The site on this target, an excisionase family DNA binding domain-containing protein from Bacillota, poses a mixed chemical problem. Its helices carry acidic and basic side chains close to small polar and nonpolar ones, while its strands offer backbone hydrogen bonding groups and a lysine beside hydrophobic residues. A binder, here a nanobody, has to cover nonpolar surface without stranding charges away from water. All structures and outcomes described are computed predictions, untested by experiment.

Target sequence: MAEQTQVEIKDKFCLTIDEASAYFNIGEKKLSRIVTDNIDTGFIIQNGVKFLIKRKQFETFLENLTAI

Starting nanobody: QLQLQESGPGLVKPSETLSLTCTVSGGDIDLVLYYWGWIRQPPGKGLEWIGHIYFRGITEYNPSLENRVTISVDTSKNQFSLKLSSVTAADTAVYYCARGRTSYYHDDHHYYDYRGQGTLVTVSS

Numbering runs sequentially along each chain, not by an antibody scheme. Each step mutates the template, meaning the best nanobody so far.

## Step 1: Ile58Met and Thr102Ile

Ile58 in CDR2 rests against target Val49, and Thr102 in CDR3 grazes target Val49 and Lys50. Carrying Ile58Met and Thr102Ile, the binder forms a predicted interaction that roughly matches the template's, so neither is kept. Both new side chains meet Val49, and binder Tyr104 gains packing and a hydrogen bond with target Phe51. Extra nonpolar bulk around Val49 seems tolerated but unrewarded.

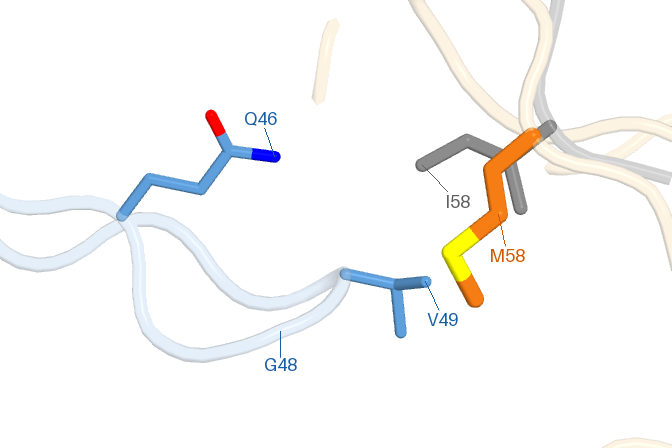
Ile58Met beside target Gln46, Gly48 and Val49, with the old side chain gray, the new one orange and target residues blue. Here and below, any dashes link polar atoms that lie close in one sampled model; only those that persist from model to model count as bonds in the text.

## Step 2: Thr102Ser and Tyr104Ser

Serine replaces both the lightly engaged Thr102 and Tyr104, which lies against target Thr16, Lys50 and Leu52. The predicted effect on binding is about neutral, and the template stays. Ser102 hydrogen bonds to the backbone of target Val49, while Ser104 only brushes Thr16 and Lys50. The new bond may offset the lost packing, or the ring may contribute less than its contacts suggest.

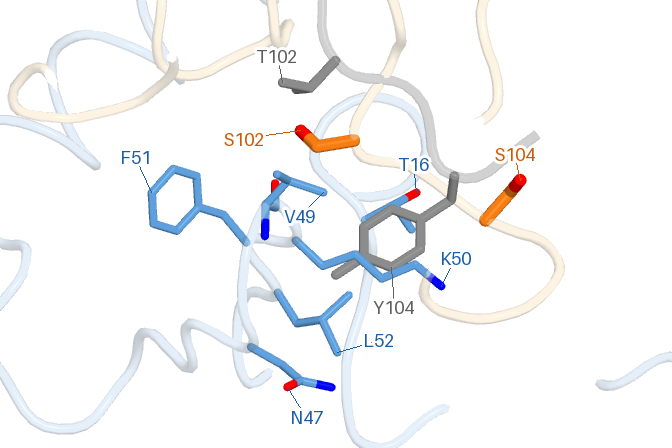
Tyr104Ser and Thr102Ser with target Thr16, Val49, Lys50 and Leu52.

## Step 3: Arg56Asp and Arg101His

Arg56 in CDR2 contacts target Ile39, forms a salt bridge with Asp40 and hydrogen bonds to Gln46. Binder Arg101 pairs with target Glu28. With Arg56Asp and Arg101His, the binder is expected to bind less avidly, and both are dropped. The variant cannot be placed reliably. Each mutation removes a positive charge facing a target acid, so either could be responsible.

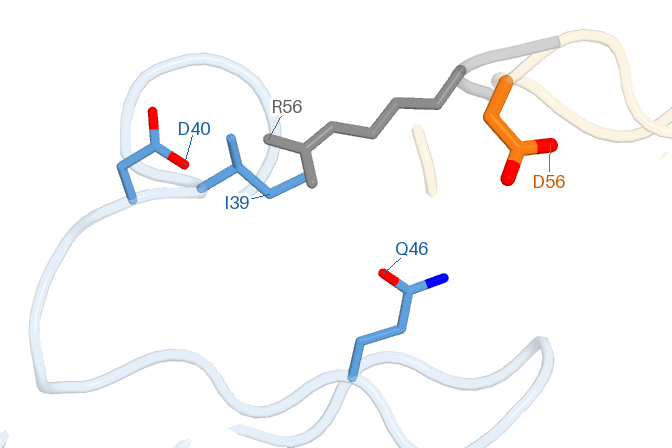
Arg56Asp with target Ile39, Asp40 and Gln46.

## Step 4: Tyr54Lys and Ile58Met

Tyr54 and Ile58 of CDR2 both lean on target Val49. The computed outcome of Tyr54Lys with Ile58Met is a loss of engagement, leaving the template unchanged. No dependable pose emerges. Since Met58 is tolerated in step 1, suspicion falls on Lys54, which would put a charge against a nonpolar side chain.

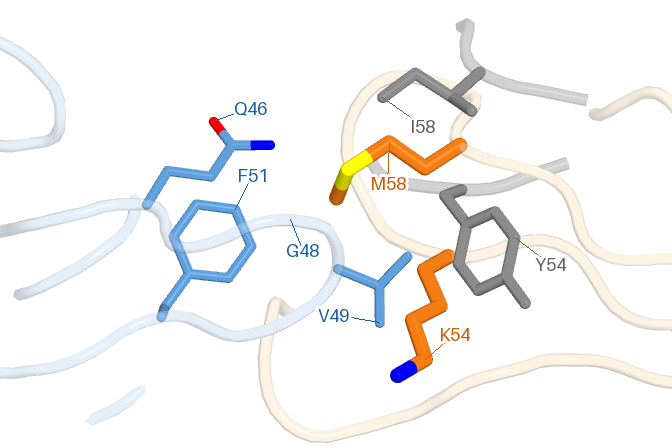
Ile58Met and Tyr54Lys with target Gln46, Gly48, Val49 and Phe51.

## Step 5: Leu33Gln and Arg56Leu

Leu33 in CDR1 meets target Ser32 through packing and a backbone hydrogen bond, while Arg56 reaches target Ile39, Asp40 and Gln46. Leu33Gln with Arg56Leu strengthens predicted binding, and this variant becomes the template.

Gln33 now contacts target Ile17, and Leu56 contacts target Phe51. Binder Val32 moves its backbone hydrogen bond from target Thr36 to Ser32, and binder Asp28 gains a salt bridge to target Lys29. Covering an aromatic ring with leucine may be worth more than arginine's polar contacts, which compete with water, though the two mutations are not separated here.

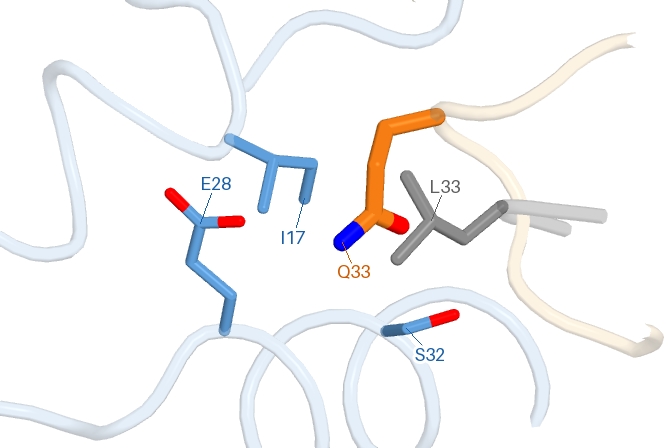
Leu33Gln with target Ile17, Glu28 and Ser32.

## Step 6: Val32Phe and Thr102Leu

Binder Val32 nestles among target Ile17, Ser32, Val35 and Phe51, and Thr102 now lies against target Lys50. Carrying Val32Phe and Thr102Leu, the binder forms a weaker predicted interaction than the template and is set aside. Its placement is uncertain, but a phenyl ring may be too large for the space that valine fills.

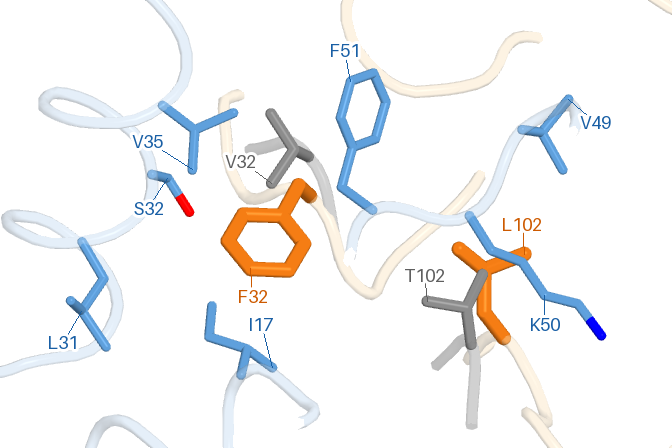
Val32Phe and Thr102Leu with target Ile17, Ser32, Val35, Lys50 and Phe51.

## Step 7: Asp30Leu and Val32Leu

Leucine replaces Asp30, which has a backbone hydrogen bond with target Arg33, and the closely surrounded Val32. The predicted effect is unfavorable for binding, so the template stands. There is no trustworthy structure to inspect. Another loss with a larger residue 32 fits a size limit, although removing an acid near Arg33 could also matter.

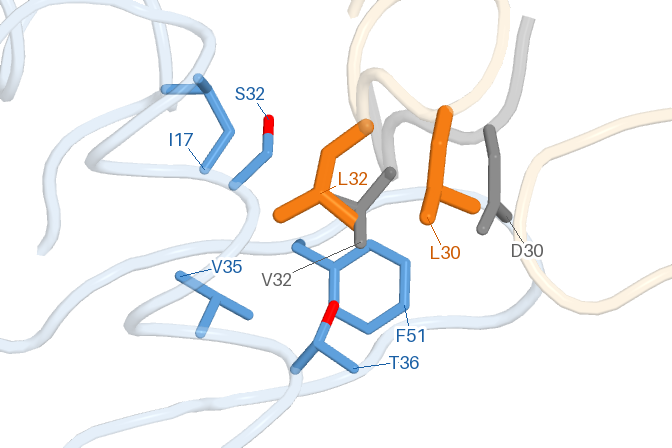
Val32Leu and Asp30Leu with target Ile17, Ser32, Val35, Thr36 and Phe51.

## Step 8: Leu56Arg and Thr102Ser

Leu56, against target Phe51, reverts to arginine, and Thr102, against target Lys50, becomes serine. With these mutations, the model suggests the binder may well bind less avidly, and neither is kept. The new contacts are unresolved. Because Thr102Ser is tolerated in step 2, losing the nonpolar leucine is the likelier cause.

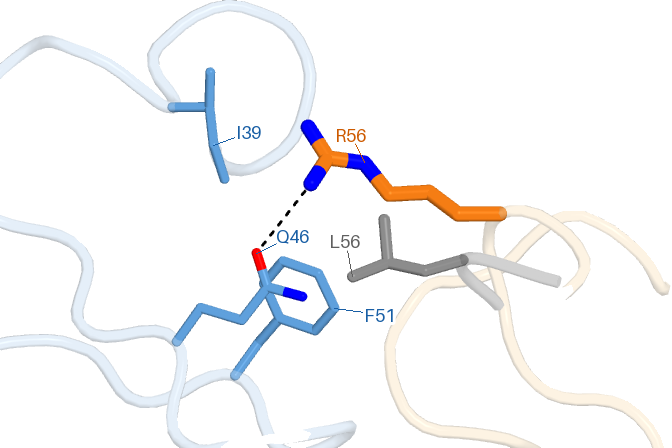
Leu56Arg with target Ile39, Gln46 and Phe51.

## Step 9: Tyr54Leu and Ser103Arg

Tyr54 covers target Val49, and Ser103 makes a backbone hydrogen bond with target Lys50. The outcome of Tyr54Leu with Ser103Arg is a predicted loss of engagement, and the pair is discarded. The complex has no well-defined arrangement. Arginine may crowd or repel Lys50, or leucine may be a poor substitute for the broad tyrosine ring.

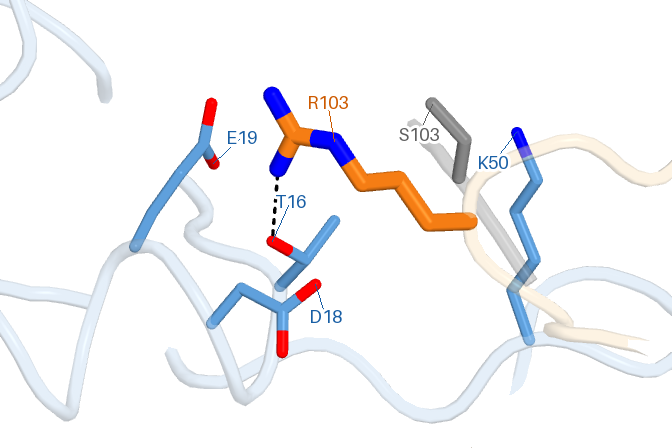
Ser103Arg with target Thr16, Asp18, Glu19 and Lys50.

## Step 10: Gln33Leu and Ile58Thr

Gln33, touching target Ile17, returns to leucine, and Ile58, on target Val49, becomes threonine. Together they strengthen modelled binding and give the next template.

Leu33 contacts target Ile17, Glu28 and Ser32 and recovers its backbone hydrogen bond to Ser32. Binder Leu31 regains target Arg33, and binder Val32 regains target Thr36. Thr58, branched like isoleucine, still meets Val49. Leucine probably seats CDR1 better along the helix, which would imply that the gain in step 5 comes from Leu56, but Thr58 may share the credit here.

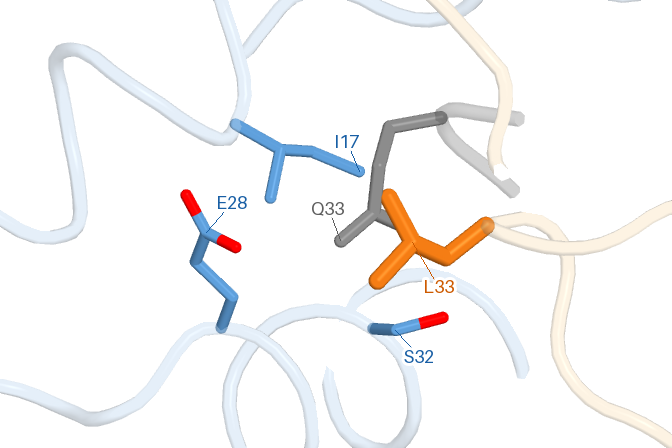
Gln33Leu with target Ile17, Glu28 and Ser32.

## Step 11: Arg101Tyr and His106Thr

In this template Arg101 forms salt bridges with target Asp18 and Glu28, and His106 has a backbone hydrogen bond with target Lys50. Carrying Arg101Tyr and His106Thr, the binder forms a far weaker predicted interaction and is rejected. Thr106 preserves the backbone bond, but Tyr101 offers only a hydrogen bond to Glu28, and CDR3 rearranges its contacts with Lys50. Losing the positive charge beside the target's acids is the likely main cost.

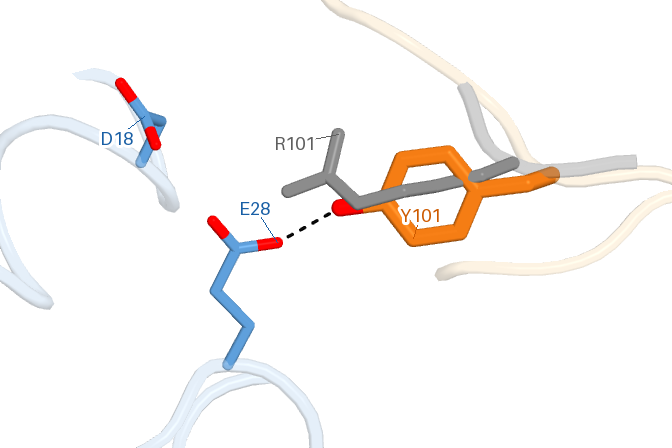
Arg101Tyr with target Asp18 and Glu28.

## Step 12: Asp30Arg and Tyr34Thr

Asp30 now forms a salt bridge with target Arg33, while Tyr34 skims target Lys29. The computed effect of Asp30Arg with Tyr34Thr is strongly unfavorable, and neither goes forward. No reliable binding geometry results. The charge reversal would set arginine against arginine, and removing the tyrosine ring might also unsettle CDR1.

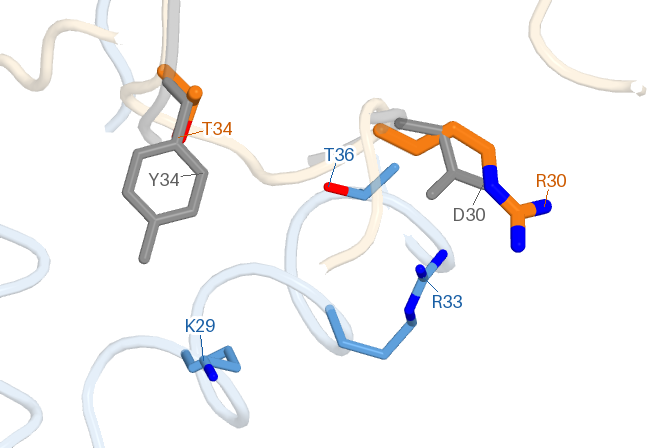
Asp30Arg and Tyr34Thr laid onto the template's pose, with target Lys29, Arg33 and Thr36.

## Step 13: Asp107Asn and Asp108Arg

Asp107 in CDR3 has no lasting target contact, whereas Asp108 pairs with target Lys50. With Asp107Asn and Asp108Arg, the binder is predicted to bind less avidly, so the template is retained. Neither new residue holds on to the target. The lost salt bridge and a more positive loop near Lys50 plausibly explain the decline.

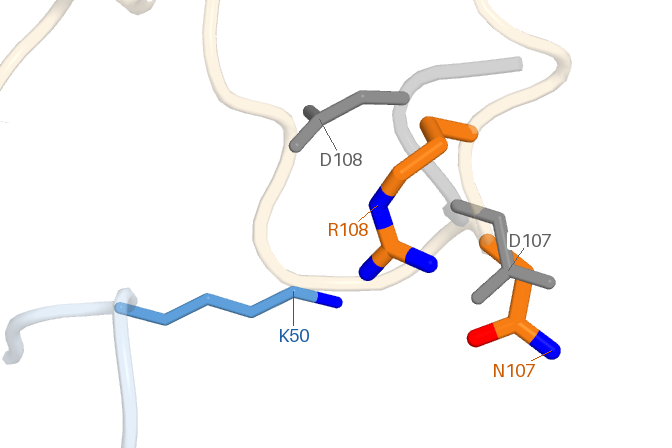
Asp108Arg and Asp107Asn with target Lys50.

## Step 14: Glu60Tyr and Arg101Lys

Glu60 in CDR2 makes no consistent contact, and Arg101 bridges target Asp18 and Glu28. The outcome of Glu60Tyr with Arg101Lys is an improvement in predicted engagement, and both enter the template. Lys101 keeps only the Glu28 salt bridge, and Tyr60 finds no steady partner. Binder Val32 gains packing with target Ser32, while Leu56 loosens from target Ile39. These contacts do not explain the gain, but lysine appears to serve as the positive charge at 101.

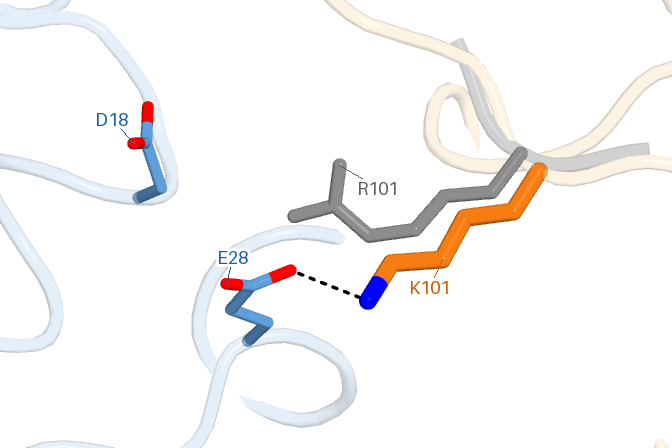
Arg101Lys with target Asp18 and Glu28.

## Step 15: Asp28Trp and His106Trp

Tryptophan replaces Asp28, a salt bridge partner of target Arg33, and His106, which has a backbone bond with target Lys50. The pair weakens predicted binding and is not adopted. Trp106 maintains that bond, but Trp28 makes only glancing contact with Arg33, so the missing ion pair is the likelier cause.

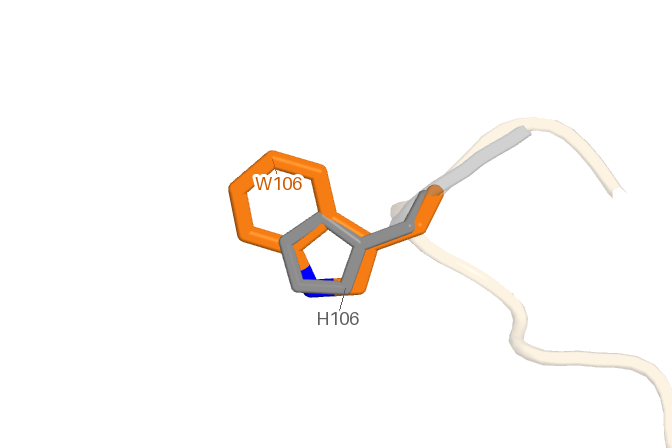
His106Trp, with no target residue close enough to be drawn.

## Step 16: Leu31Tyr and Leu56Tyr

Binder Leu31 lies against target Ser32 and Arg33, and Leu56 sits loosely by target Ile39, Gln46 and Phe51. Carrying tyrosine at both positions, the binder forms a much weaker computed interaction than the template, which stays. The pose is too uncertain to assign blame, though either site may lack room for a rigid ring.

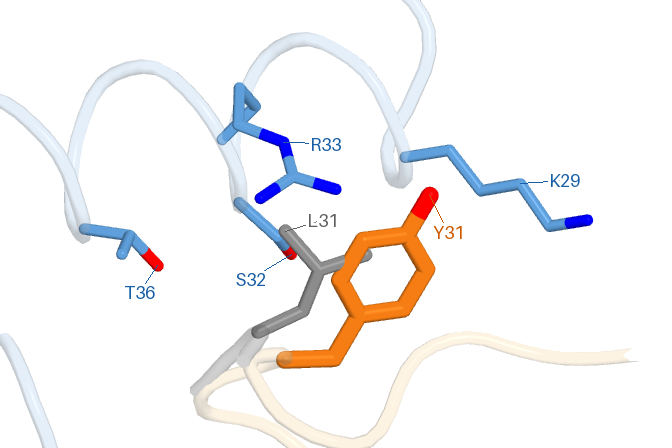
Leu31Tyr with target Lys29, Ser32, Arg33 and Thr36.

## Step 17: Leu33His and Leu56Asp

Leu33 contacts target Glu28 and Ser32, and Leu56 borders target Ile39 and Phe51. The predicted effect of Leu33His with Leu56Asp is very unfavorable, and both are dropped. His33 meets target Ile17 and hydrogen bonds to Glu28, while Asp56 just reaches target Val49. The binder shifts, and its Asp28 and Asp30 lose their salt bridges to target Arg33. As in step 3, an acid at 56 may suit a nonpolar patch near target Asp40 poorly, though histidine could also displace CDR1.

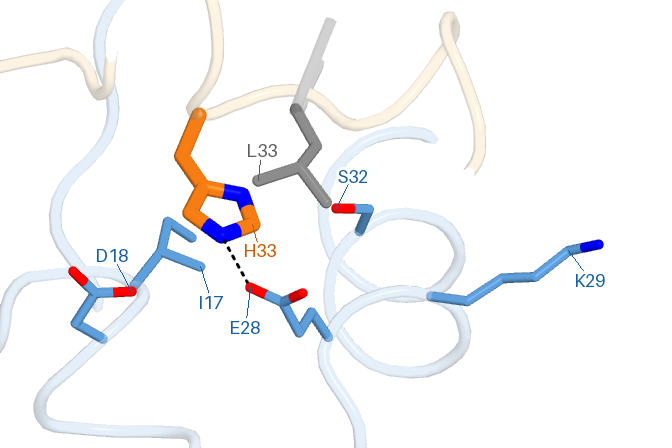
Leu33His with target Ile17, Asp18, Glu28, Lys29 and Ser32.

## Step 18: Thr102Ser and His110Tyr

Neither Thr102 nor His110 steadily touches the target in this template. With Thr102Ser and His110Tyr, the binder is expected to bind far less avidly, and the template is kept. Both new residues graze target Val49, and the binder moves, again breaking its salt bridges to target Arg33. An indirect effect on the shape of CDR3 is possible. The tolerance of Ser102 in step 2 points tentatively to Tyr110, but that template is different.

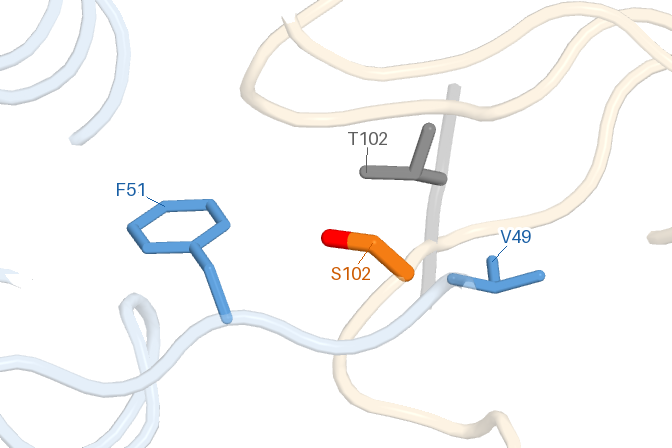
Thr102Ser with target Val49 and Phe51.

## The resulting design

The best design is the template from step 14, which differs from the start by Arg56Leu, Ile58Thr, Glu60Tyr and Arg101Lys. Its predicted binding is far better than that of the start, and its interface is modelled with moderate confidence.

Final nanobody: QLQLQESGPGLVKPSETLSLTCTVSGGDIDLVLYYWGWIRQPPGKGLEWIGHIYFLGTTYYNPSLENRVTISVDTSKNQFSLKLSSVTAADTAVYYCARGKTSYYHDDHHYYDYRGQGTLVTVSS

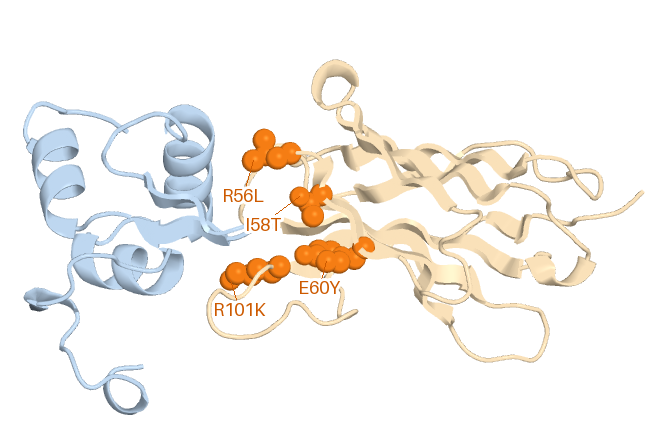
The final complex, with the target pale blue, the binder pale orange and side chains that differ from the start as orange spheres.

## What the target wants

Because the mutations come in pairs, preferences at single positions are inferences. In CDR1, the predictions favor acids at 28 and 30 facing target Arg33, followed by aliphatic residues along the helix: leucine at 31 and 33, and a compact valine at 32 against target Val35, Thr36 and Phe51. In CDR2, they favor tyrosine at 54 on target Val49 and leucine at 56, while 58 accepts several uncharged side chains.

In CDR3, they favor a positive residue at 101 for target Glu28 and an acid at 108 for target Lys50. Binder residues 103, 104 and 106 also hold Lys50 through backbone hydrogen bonds, although the Tyr104 ring itself may be dispensable.

The predictions argue against removing or reversing those complementary charges, enlarging binder residues 31 or 32, and placing a charge at 54 or 56. They also call for care with CDR3 residues outside the interface, where mutations can shift the whole pose.